# Mutating an antibody Fv against a heavy-metal-associated domain

The target is a heavy-metal-associated domain-containing protein from Acidobacteriota, possibly just one domain of it. The site spans an acidic helical face, the neighboring strands and nearby loops. All the complexes were modeled, so structures and binding outcomes alike are predictions rather than measurements.

Target sequence: MKAELNISGMHCESCAADIQETLAETAGVSYAQVSYNDRQAIVDFDENTVQQATILKKIQDLGYTATIAGELQSGVGA

Starting Fv: VH: EVQLVESGGGVVQPGGSLRLSCAASGFTFDDFRMSWIRQAPGKGLEWVSGINHSGIKIYYRDSVKGRFTISRDNSRKTLYLQMNSLRAEDTAVYYCARSDIGGYTLTQLDYWGQGTTVTVSS VL: DIVMTQTPLSLPVTPGEPASISCRSNQDLTNYNGVNLLEWYLQKPGQSPRLLIYKASNRASGVPDRFSGSGAGTDFTLRISRVEAEDVGVYYCMQATKRPYTFGQGTKVDIK

Here is the predicted structure of the unmutated complex.
Amino acid sequence: MKAELNISGMHCESCAADIQETLAETAGVSYAQVSYNDRQAIVDFDENTVQQATILKKIQDLGYTATIAGELQSGVGA
Amino acid sequence: EVQLVESGGGVVQPGGSLRLSCAASGFTFDDFRMSWIRQAPGKGLEWVSGINHSGIKIYYRDSVKGRFTISRDNSRKTLYLQMNSLRAEDTAVYYCARSDIGGYTLTQLDYWGQGTTVTVSS
Amino acid sequence: DIVMTQTPLSLPVTPGEPASISCRSNQDLTNYNGVNLLEWYLQKPGQSPRLLIYKASNRASGVPDRFSGSGAGTDFTLRISRVEAEDVGVYYCMQATKRPYTFGQGTKVDIK
């Protein structure tokens, strides 16, 4: 499954690198790319292993706001 | 210019405690991930612990987990390593180092301090 | 832990000649994006380590172009095209793919 996320609250490349590393280390995530310049993330994950809401929460726990690009708001902020 | 200055090393008996500090200047400390690396006398380099820019992501090598605590105070531009239950094998020069801002991991350690010496002996 | 093995451990060199250091890991260092997270550091006598190479082949800022890194997967090489007297010291490879990050044993480069 592939998710495109909008991320706000990044102020430098270190922010993007932290998010990318955290997602890539999450069980069920096979690919993660975070762009500071685009304020976006692309995440490939196995829905049977990790929920989309869990991915959003991991980003929120790092201190950022994440929403699903072009999708319904389920799992956002909670 | 980027500077990192470690302090707080000394001689301590096994089971003792030390707190290392790393004072940063010449860069926006709040934006950078930081690590502690050590080097035992006449030996190679060993990564000890790392911390992200906000202090939320913290990692340790297994041999120090539960005994050492990494922390940072971004308002004082200072990195810390609290070392408890010290053992003879912890004897080393301890370096603080900064990860390059564009780096992917807690590595790409582009600036290192001069080191501070910790000696654990009875 | 990923084990990094350097060869040789001691490398006498003559200024003006090329030099080569091998670094081998017991696990593939390619990350999920296909990037080889292998770094090289130099510790000159009496100094702190300095980053030379990251991502196997990228030179760090201020590193002379006589230093080059190559390799992929488990086998990596640092090359110095023409050794200079100031290149003496201990060279370390380090993997950055899996915590704990681990260094090789070091290669001591001396003028001979």

Binder residues are marked HC (heavy chain) or LC (light chain), and numbering is sequential along each chain. At the start, the HC loops lay along target C12 to T22 and reached L62 and Y64, while the LC met Q20 to E25 and the strand bearing Y31 and Q33. Each mutant was made from the parent, meaning the best design up to that point.

## HC H53G/I56V/Y104D and LC N33D

HC H53 packed on target S14 and C15 and hydrogen-bonded to D18 and Y64. HC I56 lay against target L62, HC Y104 against Q20, and LC N33 against Y31, with a hydrogen bond to target Q33. Predicted affinity was far lower than the parent's, and no reliable complex emerged. Removing the histidine and adding carboxylates near an acidic surface could both have contributed.

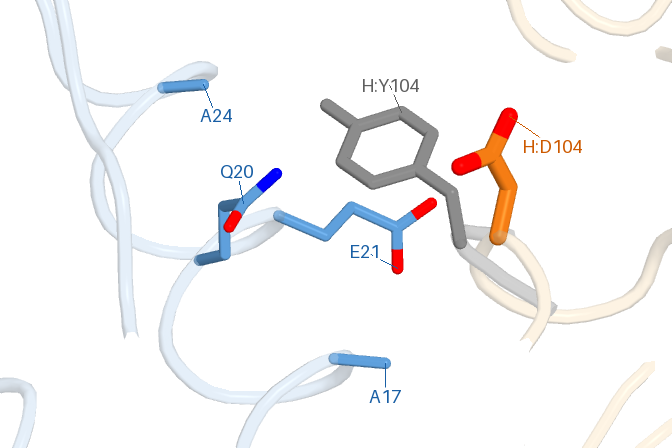
HC Y104D, laid onto the parent's pose near target A17, Q20, E21 and A24, with the old side chain gray, the new one orange and target residues blue. Here and below, any dashes link polar atoms that lie close in one sampled model; only those that persist from model to model count as bonds in the text.

## HC D31N/R33Y/I56N and LC R99N

HC D31 packed on target C12 and made a backbone hydrogen bond to S14. HC R33 grazed target S14, A17 and D18, HC I56 touched L62, and LC R99 formed salt bridges with E21 and E25. These substitutions sharply reduced predicted affinity, leaving the binding geometry uncertain. Losing arginines opposite an acidic helix was the likeliest cause.

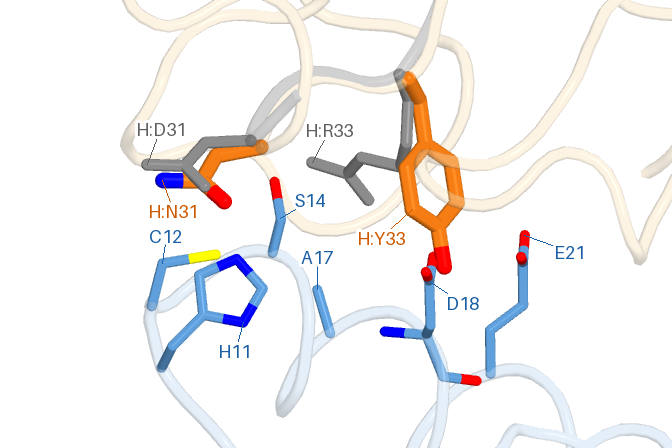
HC D31N/R33Y, laid onto the parent's pose beside target H11, C12, S14, A17, D18 and E21.

## HC L106K and LC N33Q

HC L106 only brushed target E21, while LC N33 contacted target Y31 and Q33. The computed outcome was positive for binding, and this mutant became the parent.

LC Q33 kept the hydrogen bond to target Q33, and HC K106 found no stable partner. Elsewhere, HC R33 gained salt bridges to target D18 and E21, while HC K57 lost its bridge to E21. That rearrangement may explain the gain, though neither mutation can be credited alone.

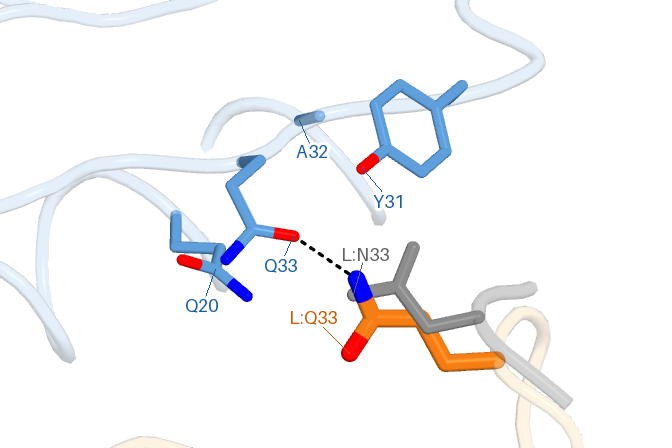
LC N33Q with target Q20, Y31, A32 and Q33.

## HC R33N/K57N

HC R33 now bridged target D18 and E21, and HC K57 packed on L62. Next to the parent, this mutant was predicted to bind far worse, and it could not be placed with confidence. Asparagine is short and neutral, so it probably replaced neither the arginine's charge nor the lysine's nonpolar reach.

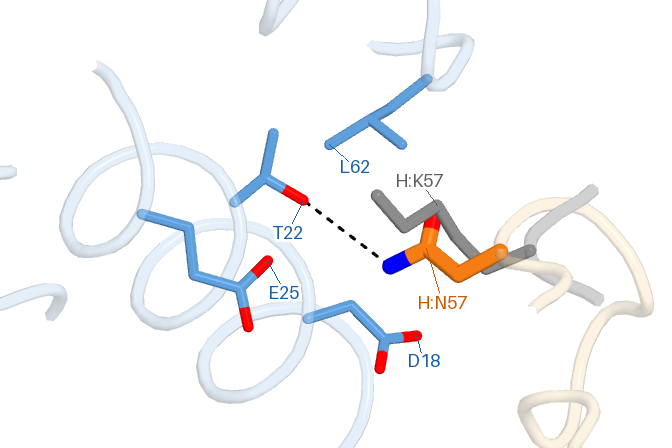
HC K57N with target D18, T22, E25 and L62.

## HC R33F/I101A/Y104R and LC Y32P

HC R33 held target D18 and E21, HC I101 grazed S14, and HC Y104 had no persistent contact. LC Y32 hydrogen-bonded to target Q20 and packed on A24 and Y31. Modeled affinity was much lower, with no convincing pose. Phenylalanine cannot form salt bridges, an arginine elsewhere apparently did not compensate, and proline may have distorted CDR-L1.

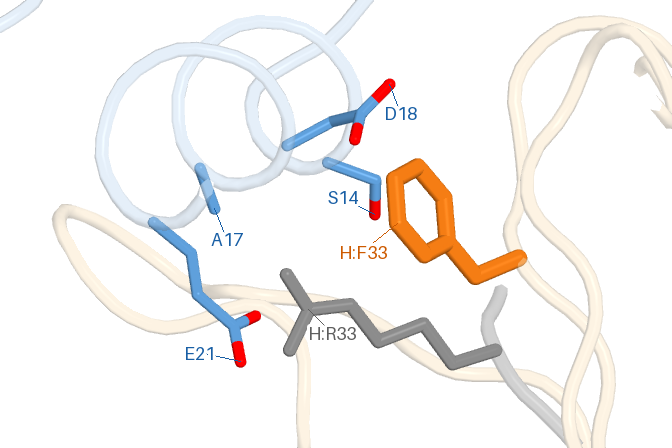
HC R33F with target S14, A17, D18 and E21.

## HC R33G/G103A

HC R33 paired with target D18 and E21, whereas HC G103 made no lasting contact. The substitutions reduced predicted affinity. HC G33 no longer engaged the target, and HC A103 merely brushed target E13. The missing salt bridges were the simplest explanation.

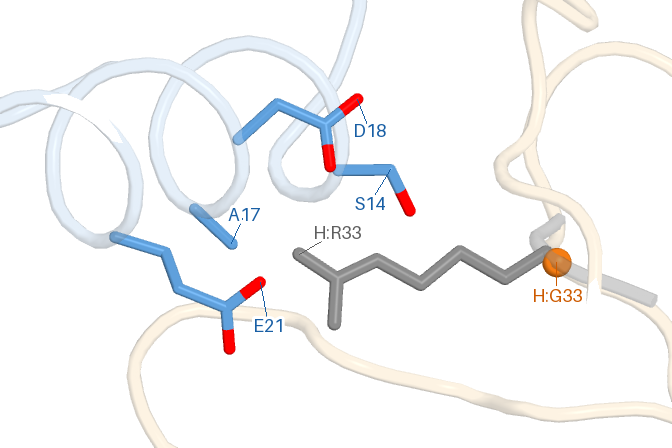
HC R33G with target S14, A17, D18 and E21.

## HC I101V and LC Y32E

HC I101 lightly touched target S14, and LC Y32 contacted Q20, A24 and Y31. The computed effect on binding was negative. HC V101 packed on target A17, but LC E32 retained only A24. The lost contacts, and an added negative charge near the acidic helix, probably outweighed the valine's packing.

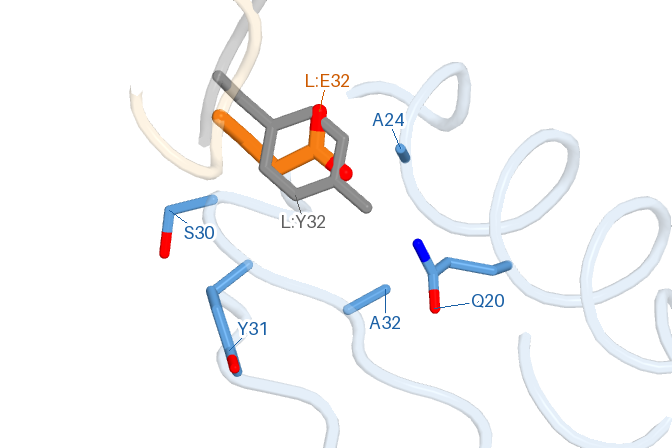
LC Y32E with target Q20, A24, S30, Y31 and A32.

## HC K57L/I101V and LC Y32Q/V35N

HC K57 lay on target L62, HC I101 grazed S14, and LC Y32 met Q20, A24 and Y31. LC V35 had no regular partner. This mutant was predicted to bind better than the parent and replaced it.

HC L57 packed on target D18 and L62, and HC V101 on S14 and A17, while LC N35 remained unengaged. LC Q32 packed on target A24, S30 and Y31 and hydrogen-bonded to the backbone of S30 and A32. LC Q33 added hydrogen bonds to target Q20 and the A32 backbone. A glutamine amide both donates and accepts hydrogen bonds, which suits an exposed strand edge, although its contribution was not isolated.

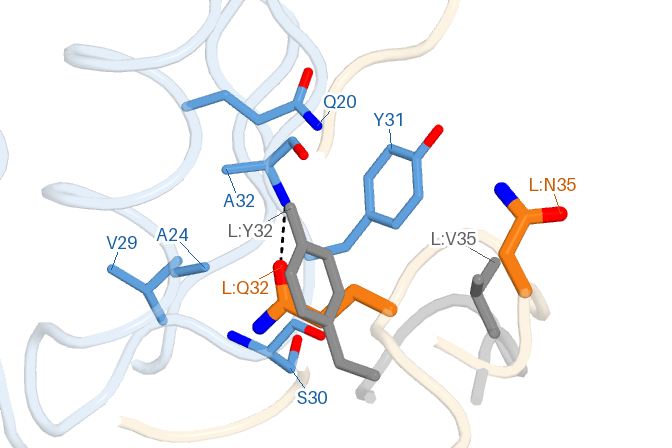
LC Y32Q/V35N with target Q20, A24, V29, S30, Y31 and A32.

## HC F32V/S54L

Neither HC F32 nor HC S54 contacted the target consistently. Predicted affinity was higher, and both mutations were carried forward.

HC V32 just reached target S14, and HC L54 skimmed H11 and Y64. HC D31 regained its backbone hydrogen bond to target S14, and LC Q32 added one to the V29 backbone. With such light direct contacts, the benefit may have come from better seating of the loops.

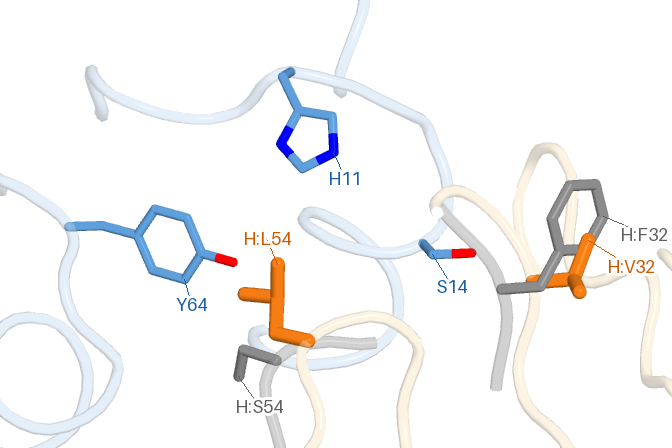
HC F32V/S54L with target H11, S14 and Y64.

## HC I56E and LC Q32F

HC I56 grazed target L62, while LC Q32 packed on A24, S30 and Y31 and bonded to the backbone of V29, S30 and A32. The substitutions greatly reduced modeled affinity.

HC E56 still grazed target L62. LC F32 packed on target A24 and Y31 but made no hydrogen bonds, and LC Q33 lost its bonds to target A32 and Q33. Aromatic packing seemed a poor replacement for this polar network, and the extra carboxylate may also have hurt.

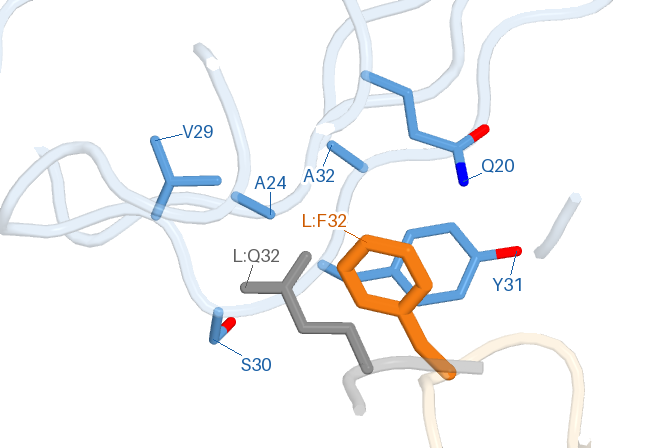
LC Q32F with target Q20, A24, V29, S30, Y31 and A32.

## HC G103S and LC R99A

HC G103 brushed target E13, and LC R99 bridged E21 and E25. The computed outcome was strongly negative for binding. HC S103 grazed target A17, and LC A99 was out of steady contact. HC K106 now packed on target E21 and bridged E25, but apparently could not stand in for the arginine.

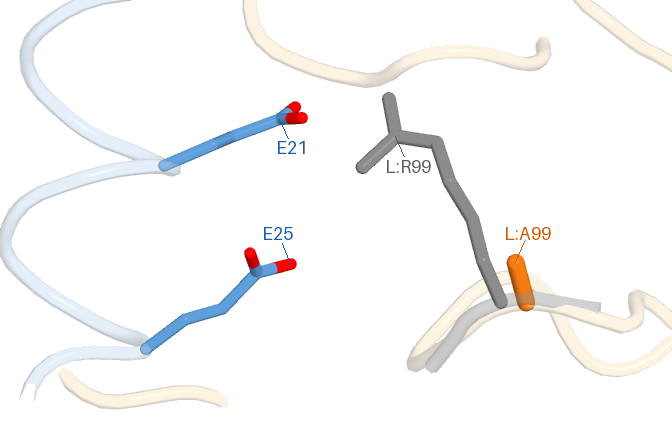
LC R99A with target E21 and E25.

## HC D31P and LC Q32H

HC D31 contacted target C12 and S14, and LC Q32 lay against A24 and the stretch from V29 to A32. Compared with the parent, this mutant was expected to bind far worse. HC P31 preserved the aspartate's contacts, whereas LC H32 kept only target A24. That pointed to the lost strand contacts, though a cost from proline could not be excluded.

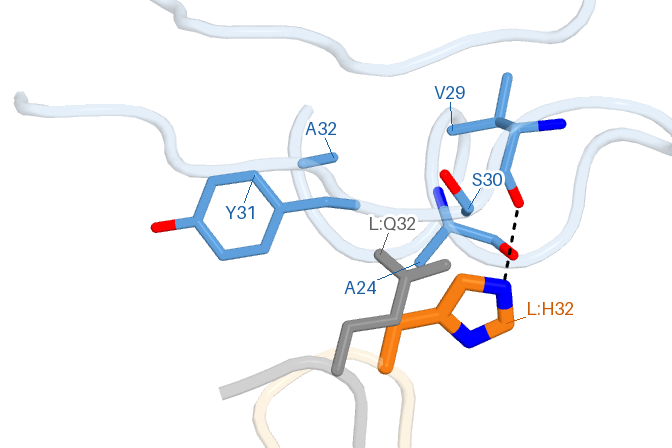
LC Q32H with target A24, V29, S30, Y31 and A32.

## HC Y104G and LC Q32K/N35V/T97L

HC Y104 packed on target Q20 in this parent, and LC Q32 held the strand edge. LC N35 and T97 had no stable contacts. Predicted affinity was lower.

LC K32 packed on target A24 and S30 and bonded to the A24 and V29 backbone, while the other new residues were unengaged. LC Q33 lost its hydrogen bonds to target Q20 and Q33, and LC R99 its bridge to E25. Lysine donates hydrogen bonds but cannot accept them, so it may have only partly mimicked glutamine.

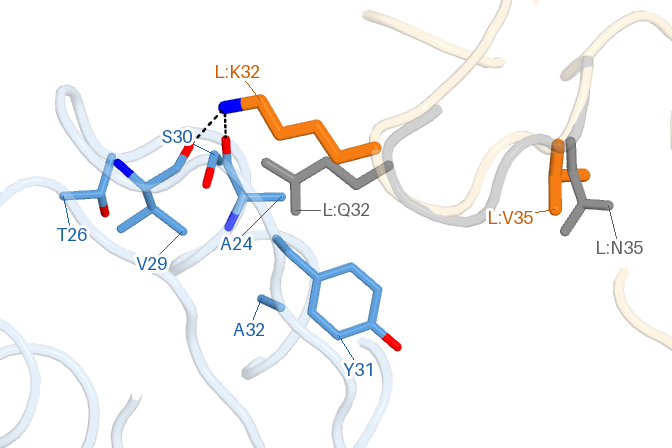
LC Q32K/N35V with target A24, T26, V29, S30, Y31 and A32.

## HC I56H/L109F

HC I56 made only glancing contact with target L62, and HC L109 had no steady partner. The substitutions enhanced predicted affinity and were kept. HC H56 hydrogen-bonded to the backbone of target L62, which isoleucine's side chain cannot do. This was the likely gain, though HC F109, still without a target contact, might have helped indirectly.

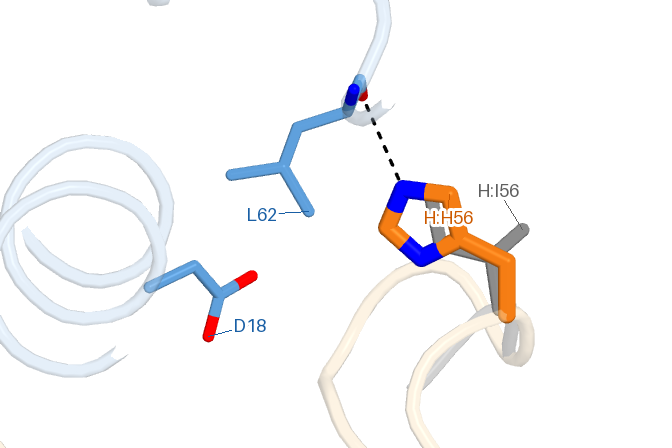
HC I56H with target D18 and L62.

## HC V32K and LC T97L

HC V32 brushed target S14, and LC T97 made no persistent contact. Computed binding was essentially flat, so the parent stayed. HC K32 also brushed target S14, and LC L97 remained unengaged, suggesting tolerant positions. HC H53 lost its hydrogen bond to target D18 without an evident net cost.

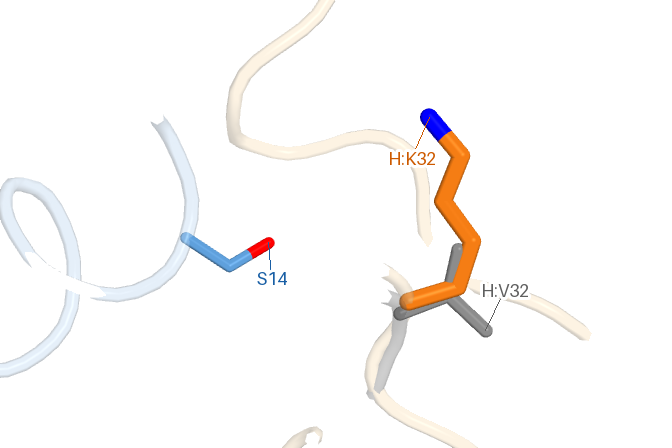
HC V32K with target S14.

## The final design

The best design carried HC F32V/S54L/I56H/K57L/I101V/L106K/L109F and LC Y32Q/N33Q/V35N. It was predicted to bind far better than the start, with a confidently modeled interface.

Final Fv: VH: EVQLVESGGGVVQPGGSLRLSCAASGFTFDDVRMSWIRQAPGKGLEWVSGINHLGHLIYYRDSVKGRFTISRDNSRKTLYLQMNSLRAEDTAVYYCARSDVGGYTKTQFDYWGQGTTVTVSS VL: DIVMTQTPLSLPVTPGEPASISCRSNQDLTNQQGNNLLEWYLQKPGQSPRLLIYKASNRASGVPDRFSGSGAGTDFTLRISRVEAEDVGVYYCMQATKRPYTFGQGTKVDIK

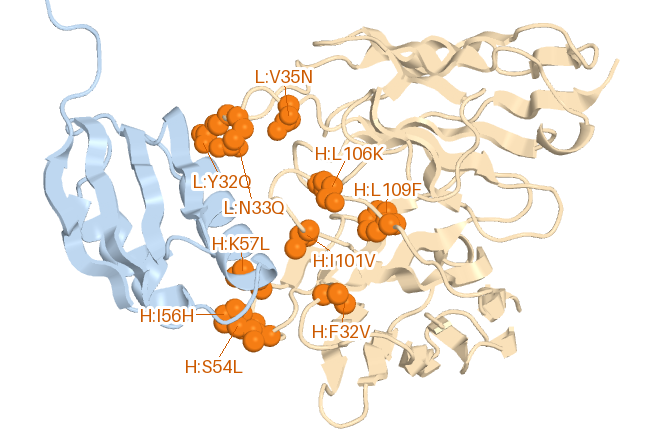
The final complex, with the target pale blue, the binder pale orange and side chains that differ from the start as orange spheres.

## What this target wants

The predictions favor arginines facing the acidic helix: HC R33 for target D18 and E21, and LC R99 for E21 and E25. At the strand edge they favor neutral amides, with LC Q32 bonding to the backbone of target V29, S30 and A32, and LC Q33 to target Q20, A32 and Q33.

Around target L62, the models favor a hydrogen-bonding side chain at HC 56 and nonpolar packing at HC 57, supplied here by histidine and leucine. HC V101 fits against target A17, HC N52 and H53 hydrogen-bond to D18, and HC D31 meets C12 and S14.

Since mutations always came in groups, each preference is an inference. Still, the predictions argue against removing either arginine, adding carboxylates at the interface, or trading the glutamine at LC 32 for an aromatic or charged side chain.